The target is the bacterial ribonuclease VapC: MDPLILLDTSVLVDLLRGHEGCRTALDRAYDEGEQLAAATLTKVELLRGMRSPEKAAVRGLLDALLLVPLDDAVAERAGAYARRYRASHRGVDVPDFVIAATAAHLDAPLWTRNVRHFPMFEGLTAPY

The starting design is a 63-residue minibinder: MTFVQFIFFALKKKFEELEEEIAKKGDKYLEELRELKVALRIFYSIMNGGDGDDDDDDDLDFF

Modelled complex:
Amino acid sequence: MDPLILLDTSVLVDLLRGHEGCRTALDRAYDEGEQLAAATLTKVELLRGMRSPEKAAVRGLLDALLLVPLDDAVAERAGAYARRYRASHRGVDVPDFVIAATAAHLDAPLWTRNVRHFPMFEGLTAPY
Amino acid sequence: MTFVQFIFFALKKKFEELEEEIAKKGDKYLEELRELKVALRIFYSIMNGGDGDDDDDDDLDFF
Repeated sequence: MDPLILLDTSVLVDLLRGHEGCRTALDRAYDEGEQLAAATLTKVELLRGMRSPEKAAVRGLLDALLLVPLDDAVAERAGAYARRYRASHRGVDVPDFVIAATAAHLDAPLWTRNVRHFPMFEGLTAPY
Repeated sequence: MTFVQFIFFALKKKFEELEEEIAKKGDKYLEELRELKVALRIFYSIMNGGDGDDDDDDDLDFF
């Protein structure tokens, strides 16, 4: 079974911007047989934030990823995270809870630059 | 093949297929071709780490 890594928006944006550490880390994970994944919510965030000429680049990147849907199980877990952390972590919002729930549901490591947005994952560090 | 190379060559294949369709059927898909050209330039730059390397950006001459 190929192990999964869930990538959030911050990592995919770093790649599109040419961040060398990001590229190196992703290329290494891919070469080592990791399956690179993203939540379908991350697709929403990228499509929302892109400019019109970048559409094919964003879609090409997303087509290379395993896209993981927000199903009922993920939604239930995201709701539990939201209830637990919303008051104590006011900068963390529903999209972050959905990403965290997706990673937890898959039992996959989360790759993010926004470590502070994921208090449910003790010891989380940026992958590059 | 790296992850970024995988993306680049997948897009290049789509670009070449679209070029053939345009040659056969006229200008119907010119906007999509323009978007693919932008995407190819983005991933080519990412693959090469910028300008200081063996830079063959012009070798992507589908323009």

The site on VapC is mostly helical. It combines a hydrophobic patch (Leu15, Leu16, Leu26, Tyr30, Leu36, Leu61, Ala64 and Leu65) with a stretch of small residues (Pro53, Ala56, Ala57 and Gly60), and includes the charged Arg23, Asp27, Lys55, Arg59 and Asp63. The binder covers it with two helices. All structures here are predictions, and every effect on binding is computed from them rather than measured.

What happens when the binder's phenylalanine 3 goes to asparagine and valine 38 to phenylalanine? Phe3, in the first helix, lies against the target's Tyr30, Leu36, Leu61 and Ala64, and its backbone hydrogen bonds to Asp27. Val38, in the second, rests on the target's Pro53. The candidate ranks worse and has no reliable pose. A small amide probably fills the hydrophobic patch poorly, though the added bulk at 38 could also be responsible.

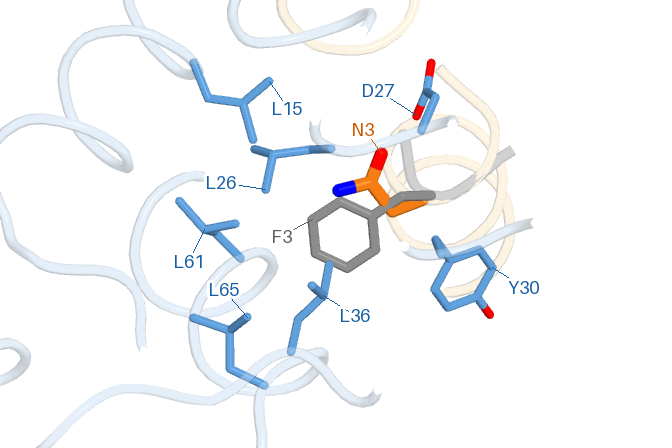
Phenylalanine 3 to asparagine, overlaid on the earlier pose near the target's Tyr30, Leu36 and Leu61, with the old side chain gray, the new one orange and target residues blue. In every panel, a dashed line is a polar contact in that particular model; only those that persist from model to model count as bonds in the text.

How about threonine 2 to tyrosine with phenylalanine 3 to histidine? The binder's Thr2 leans on the target's Asp27, beside the patch that Phe3 covers. Predicted binding is weaker, and the binder's placement becomes uncertain. Histidine keeps a ring but is smaller and more polar, which may suit the leucines badly. The tyrosine's share is unknown.

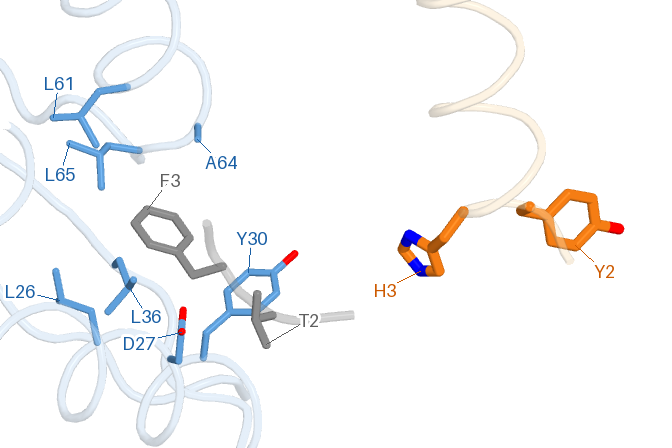
Threonine 2 to tyrosine and phenylalanine 3 to histidine, overlaid on the earlier pose near the target's Asp27 and Tyr30.

What if phenylalanine 3 goes to alanine and phenylalanine 6 to histidine? Both binder rings touch the target's Tyr30 and Ala64. This pair is expected to reduce affinity, and no dependable complex emerges. Alanine would leave most of the patch uncovered. Phe3 has never been replaced alone, but it is the common thread in these candidates.

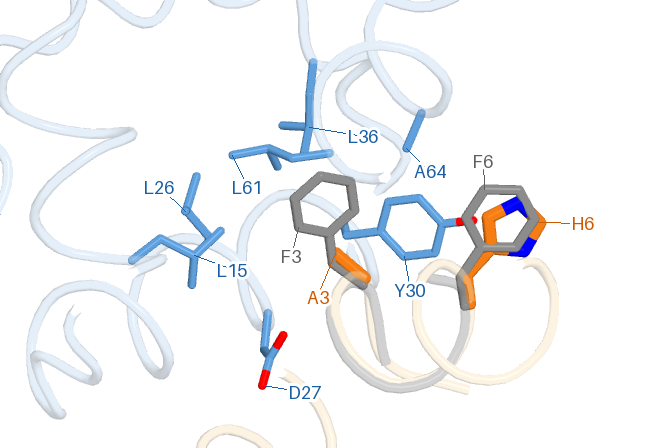
Phenylalanine 3 to alanine and phenylalanine 6 to histidine, with the target's Tyr30, Leu61 and Ala64.

Does changing lysine 28 to glycine and glutamate 35 to glutamine matter? The binder's Lys28 sits in a loop with no lasting hold on VapC, while Glu35 grazes the target's Ser52, Pro53, Lys55 and Ala56. Predicted affinity increases, making this the best design so far. Gln35 grazes the same residues and Gly28 stays clear, so the contacts offer no explanation. A neutral amide may be easier to bury partly, or glycine may ease the turn between the helices.

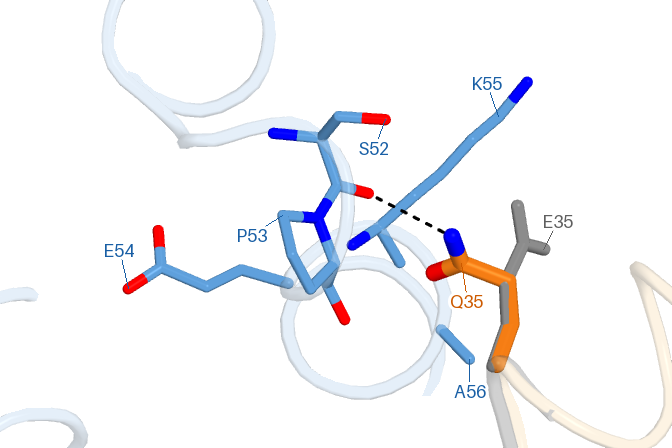
Glutamate 35 to glutamine beside the target's Ser52 through Ala56.

With those edits kept, what comes of lysine 14 to glycine and valine 38 to threonine? The binder's Lys14 forms a salt bridge with the target's Asp63, and Val38 meets Pro53. The ranking hardly moves, and neither edit is adopted. Thr38, shaped much like valine, still rests on Pro53. The salt bridge disappears, as does the contact between the binder's Leu11 and the target's Gly60, suggesting that neither is essential.

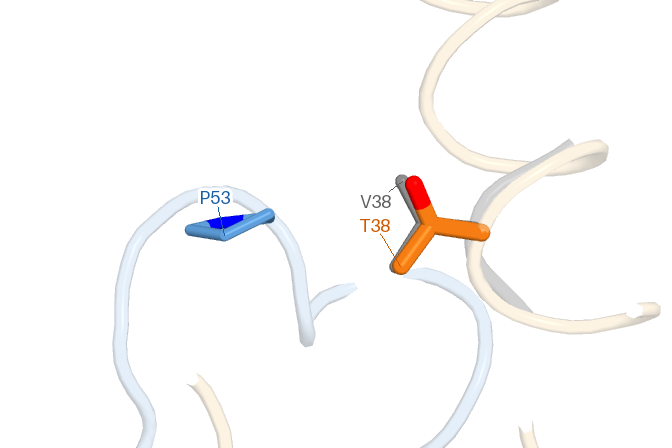
Valine 38 to threonine next to the target's Pro53.

Can phenylalanine 43 go to leucine? This ring on the binder's second helix presses against the target's Leu16 and Ala57. The modelled interaction gets much weaker, with no trustworthy pose. Here a single edit is responsible. Leucine is also hydrophobic, so the position seems to need the reach or broad, flat face of the ring.

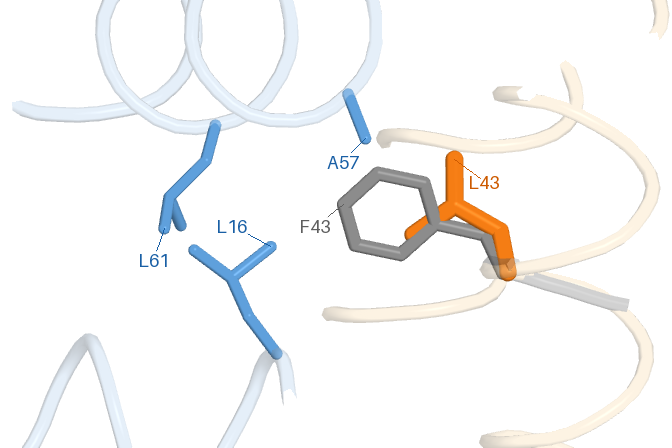
Phenylalanine 43 to leucine among the target's Leu16, Ala57 and Leu61.

What about isoleucine 46 to methionine with aspartate 51 to lysine? The binder's Ile46 nestles against the target's Leu15, Leu16 and Arg23, with a backbone hydrogen bond to that arginine. Asp51 is in a loop with no regular partner. Predicted affinity decreases. Met46 retains the leucines and the hydrogen bond but stops packing against Arg23, and the binder's Phe43 loses the target's Leu16. A flexible chain may fit less snugly than a branched one, although Lys51, still out of contact, could contribute through its reversed charge.

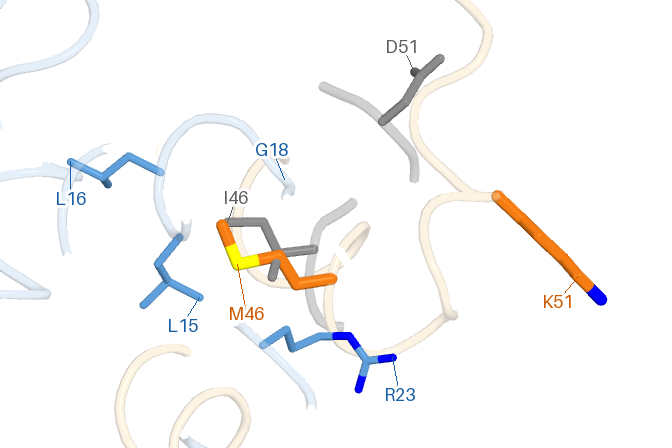
Isoleucine 46 to methionine and aspartate 51 to lysine, with the target's Leu15, Leu16 and Arg23.

How does leucine 36 to isoleucine fare alongside isoleucine 46 to histidine? The binder's Leu36 only brushes the target's Ala56, whereas Ile46 sits against Leu15, Leu16 and Arg23. This candidate ranks far worse and cannot be placed with confidence. A polar ring against the leucines is the likelier cause, but isoleucine at 36 may also disturb the helix.

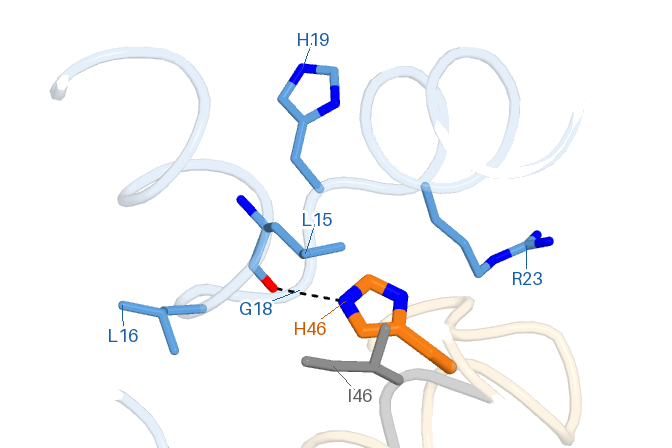
Isoleucine 46 to histidine near the target's Leu15, Leu16 and Arg23.

What follows from lysine 14 to glutamate and glycine 52 to proline? The binder's Lys14 pairs with the target's Asp63, while Gly52, in the tail, has no settled contact. These edits are expected to enhance affinity, and both join the best design so far. Glu14 finds a new salt bridge with the target's Arg59, despite lying near the like charge of Asp63. Pro52 meets the target's Arg17 and Gly18 and may stiffen the tail. Either edit could supply the gain.

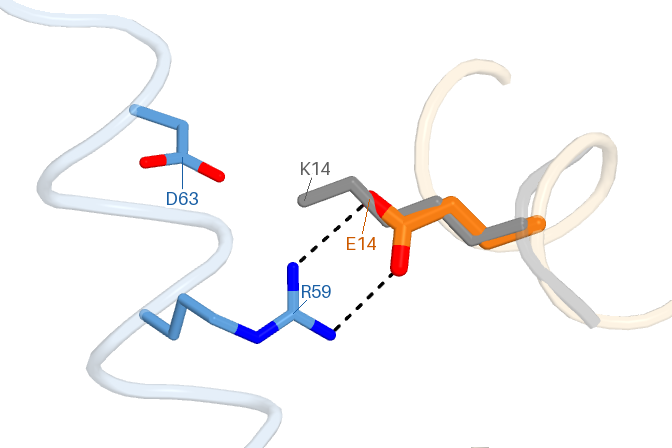
Lysine 14 to glutamate with the target's Arg59 and Asp63.

What does leucine 36 to tyrosine do together with isoleucine 46 to tryptophan? The binder's Leu36 now skims the target's Ala56 and Arg59, and Ile46 still lies against Leu15, Leu16 and Arg23. Predicted binding is far weaker, and the pose is unresolved. Either ring might crowd the interface. With the methionine and histidine candidates, this hints that position 46 prefers a compact, branched hydrocarbon.

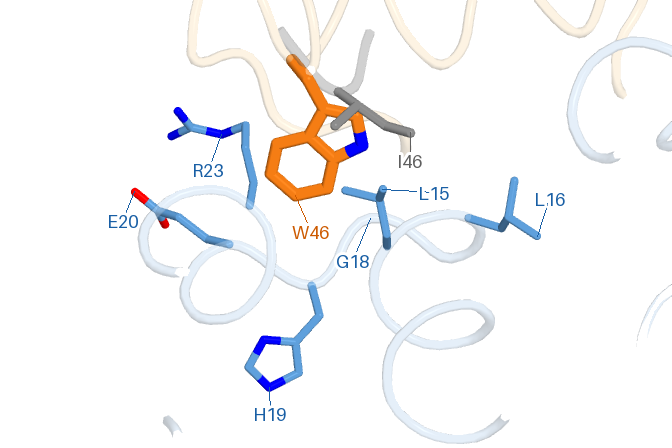
Isoleucine 46 to tryptophan near the target's Leu15, Leu16 and Arg23.

And glutamine 35 to asparagine with alanine 39 to serine? In the best design so far, Gln35 touches the target's Pro53 and hydrogen bonds to the backbone of Lys55, while the binder's Ala39 fits against Ala56 and Ala57. Predicted affinity falls sharply, leaving no convincing pose. Asparagine may be too short for that bond, and serine would push a hydroxyl into a close nonpolar contact. Both also favor helices less than the residues they replace.

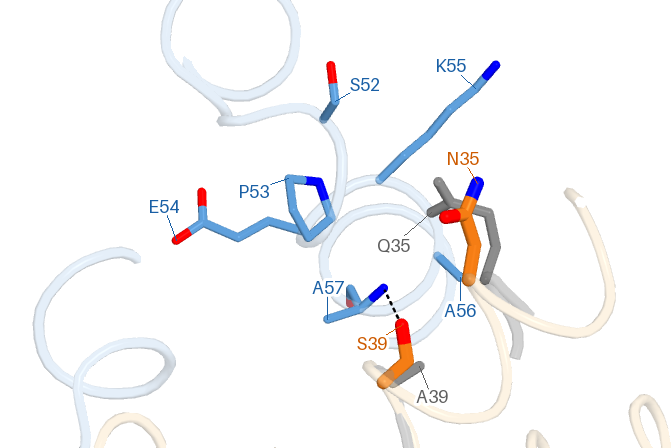
Glutamine 35 to asparagine and alanine 39 to serine along the target's Ser52 through Ala57.

Does glutamate 31 to valine make a difference? Glu31, early in the binder's second helix, has no consistent contact with VapC. The modelled interaction gets stronger, so the edit is carried forward. Val31 makes no contact either, but the binder's Gln35 now packs against the target's Lys55, while Phe3 gives up a contact with Leu15. A small shift in how the helices sit might be behind the gain.

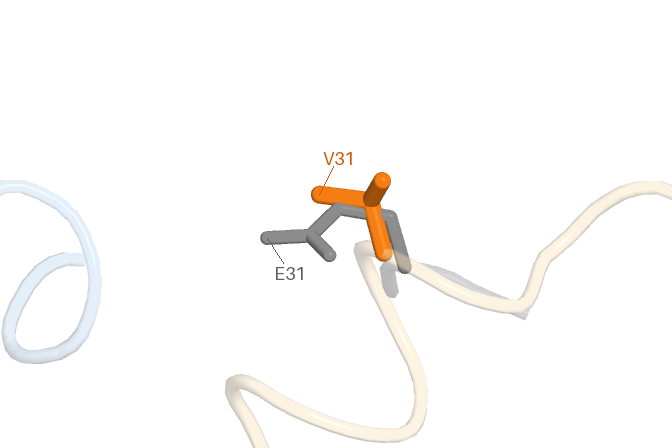
Glutamate 31 to valine, with no target residue close enough to draw.

What of glutamate 19 to lysine and tyrosine 29 to lysine? Neither binder residue, one in the first helix and one in the connecting loop, engages the target. The candidate ranks better and becomes the best design so far. The lysines also stay off VapC, so contacts cannot account for this. Added positive charge may help balance an acidic binder.

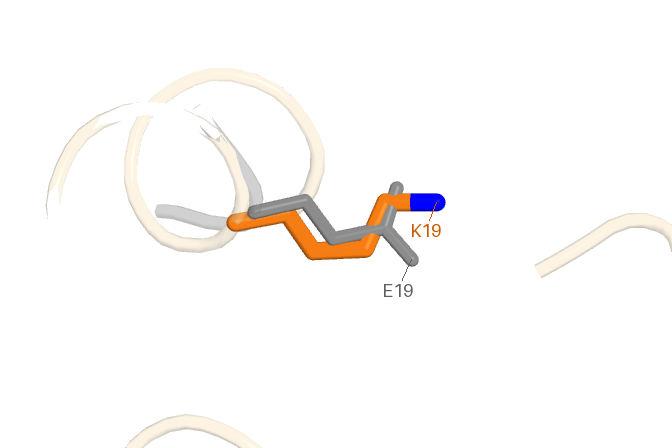
Glutamate 19 to lysine, with no target residue in range.

Next, what about glutamate 16 to leucine? The binder's Glu16 is in the first helix, without a partner on the target. Predicted affinity is about the same, and the edit is dropped. The leucine finds nothing on VapC to pack against.

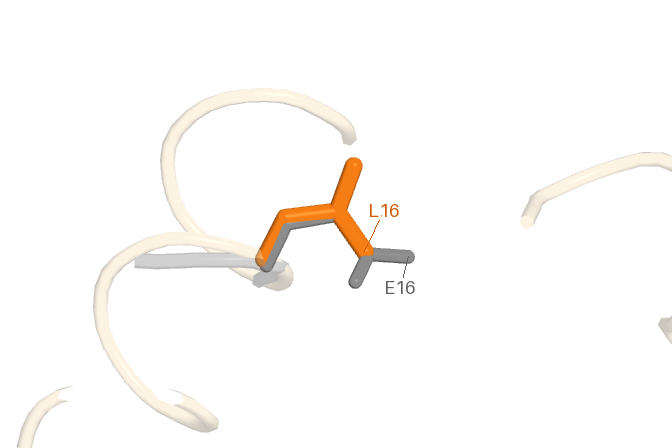
Glutamate 16 to leucine, with no target residue nearby.

Do glutamate 20 to alanine and lysine 37 to arginine change anything? Both binder positions are helical and off the interface. The candidate ranks level with the best design so far and is set aside. Neither new residue reaches the target, and both suit a helix, which probably explains the tolerance.

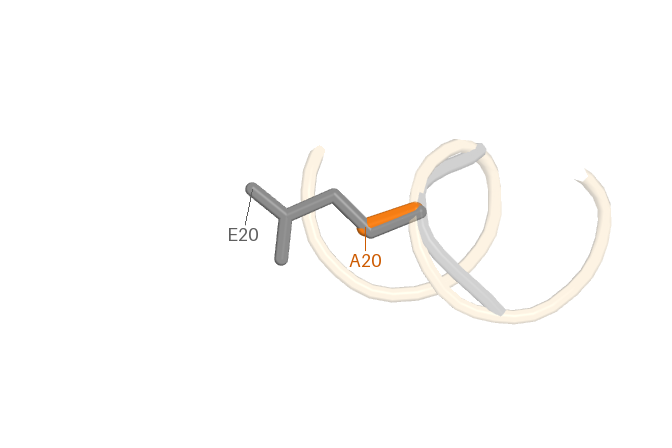
Glutamate 20 to alanine, too far from the target for its residues to appear.

What happens with arginine 34 to glutamate? The binder's Arg34, in the second helix, has no stable contact with VapC. Predicted binding is essentially unchanged, so arginine stays. Glu34 is equally unengaged, and its result suggests that positive charge does not help at every position.

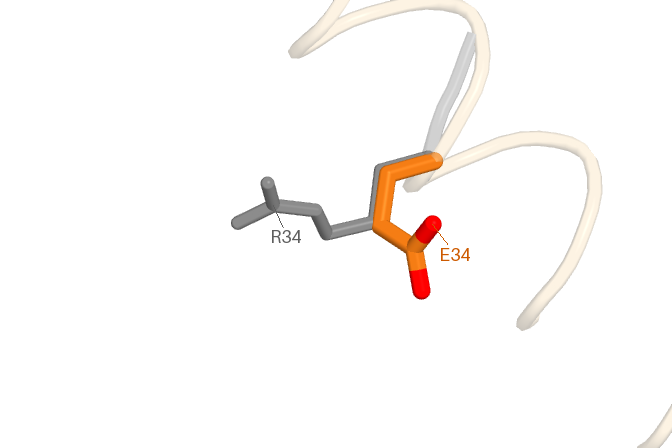
Arginine 34 to glutamate, with no target residue within reach.

What if phenylalanine 6 to lysine accompanies arginine 34 to glutamate? The binder's Phe6 now rests on the target's Ala64, while Arg34 stays clear. The modelled interaction holds steady, and neither edit is kept. Lys6 lies against the target's Tyr30, and the binder's Ile7 picks up Gly60. Since the edit at 34 is neutral alone, the ring at 6 appears dispensable, perhaps because lysine's long carbon chain can also pack. That points further toward Phe3 as the cause when both rings were replaced.

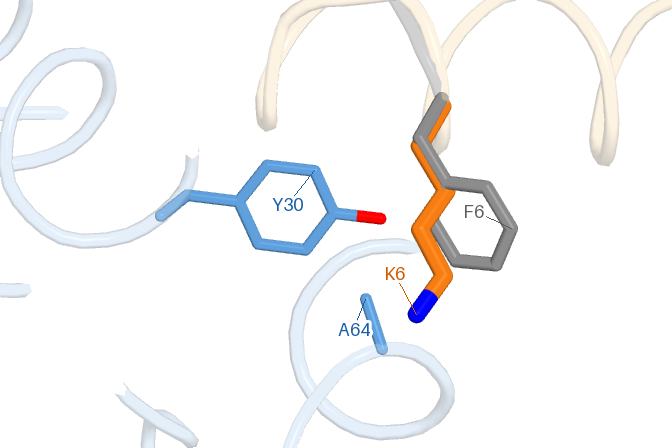
Phenylalanine 6 to lysine with the target's Tyr30 and Ala64.

How does glutamate 20 to alanine do when paired with asparagine 48 to histidine? Neither binder residue holds on to the target. The ranking is much the same, and the pair is left behind. Ala20 and His48 add no contacts, so the interface likely has little reason to respond.

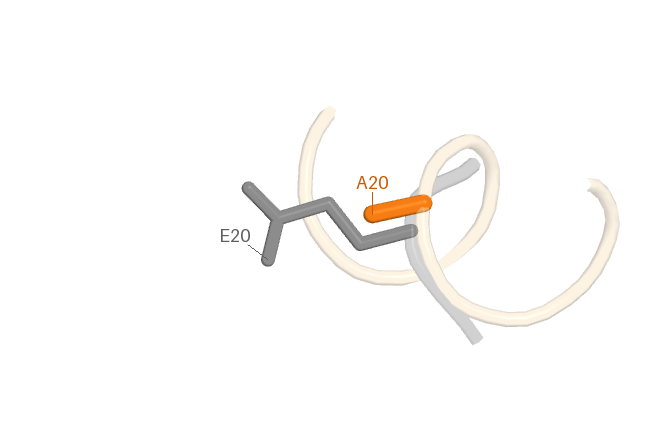
Glutamate 20 to alanine, with no target residue close by.

Does glutamine 5 to glutamate have an effect? The binder's Gln5 sits among the contact residues of the first helix without being one itself. Predicted affinity shows no real change, and glutamine remains. Glu5 also has no partner on the target, which presumably makes its charge easy to accommodate.

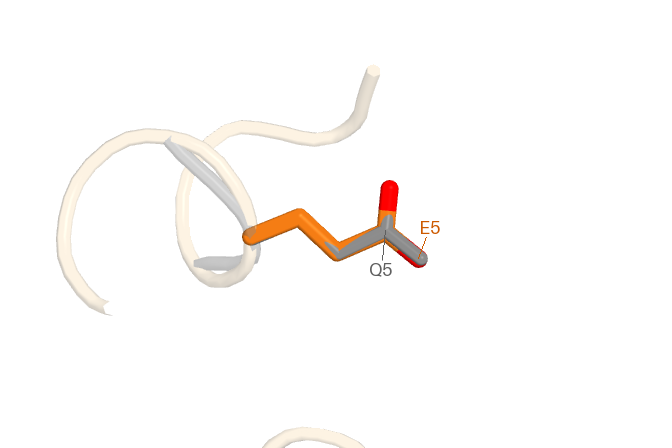
Glutamine 5 to glutamate, with no target residue near enough to show.

The best design overall carries lysine 14 to glutamate, glutamate 19 to lysine, lysine 28 to glycine, tyrosine 29 to lysine, glutamate 31 to valine, glutamate 35 to glutamine and glycine 52 to proline. It ranks far better than the start, and its interface is predicted with confidence.

Its sequence is: MTFVQFIFFALKKEFEELKEEIAKKGDGKLVELRQLKVALRIFYSIMNGGDPDDDDDDDLDFF

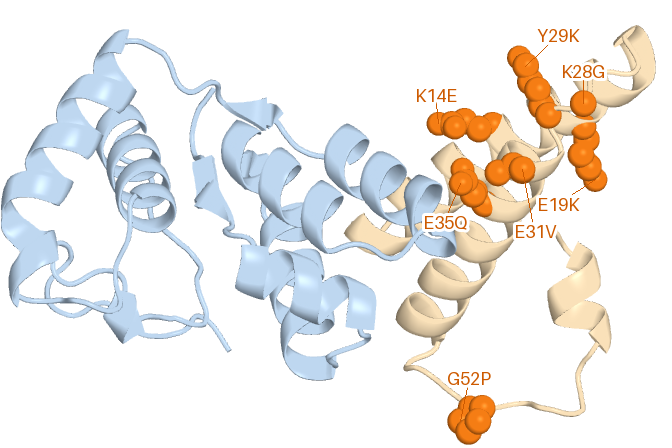
The whole final complex, with the target pale blue, the binder pale orange and side chains that differ from the start as orange spheres.

So what does VapC want from a binder? The predictions favor a large hydrophobic ring at binder position 3, covering the target's Tyr30, Leu36, Leu61, Ala64 and Leu65, and another at 43, against Leu16 and Ala57. They favor a branched hydrocarbon at 46 against the target's Leu15, Leu16 and Arg23, and a small nonpolar residue at 39 facing Ala56 and Ala57. The evidence is firmest for Phe43, since the others were only changed in pairs. Backbone hydrogen bonds from binder positions 3 and 4 to the target's Asp27, and from 46 to Arg23, persist in the best design.

Around that core, the models favor glutamine at binder position 35 beside the target's Lys55, and glutamate at 14 near Arg59, though each arrived with another edit. Binder position 6 tolerates lysine and 38 tolerates threonine, while positions off the interface are mostly forgiving and sometimes bring predicted gains. The changes to avoid, by these predictions, are shrinking the rings at 3 and 43, putting polar groups at 3, 39 or 46, and adding bulk at 46.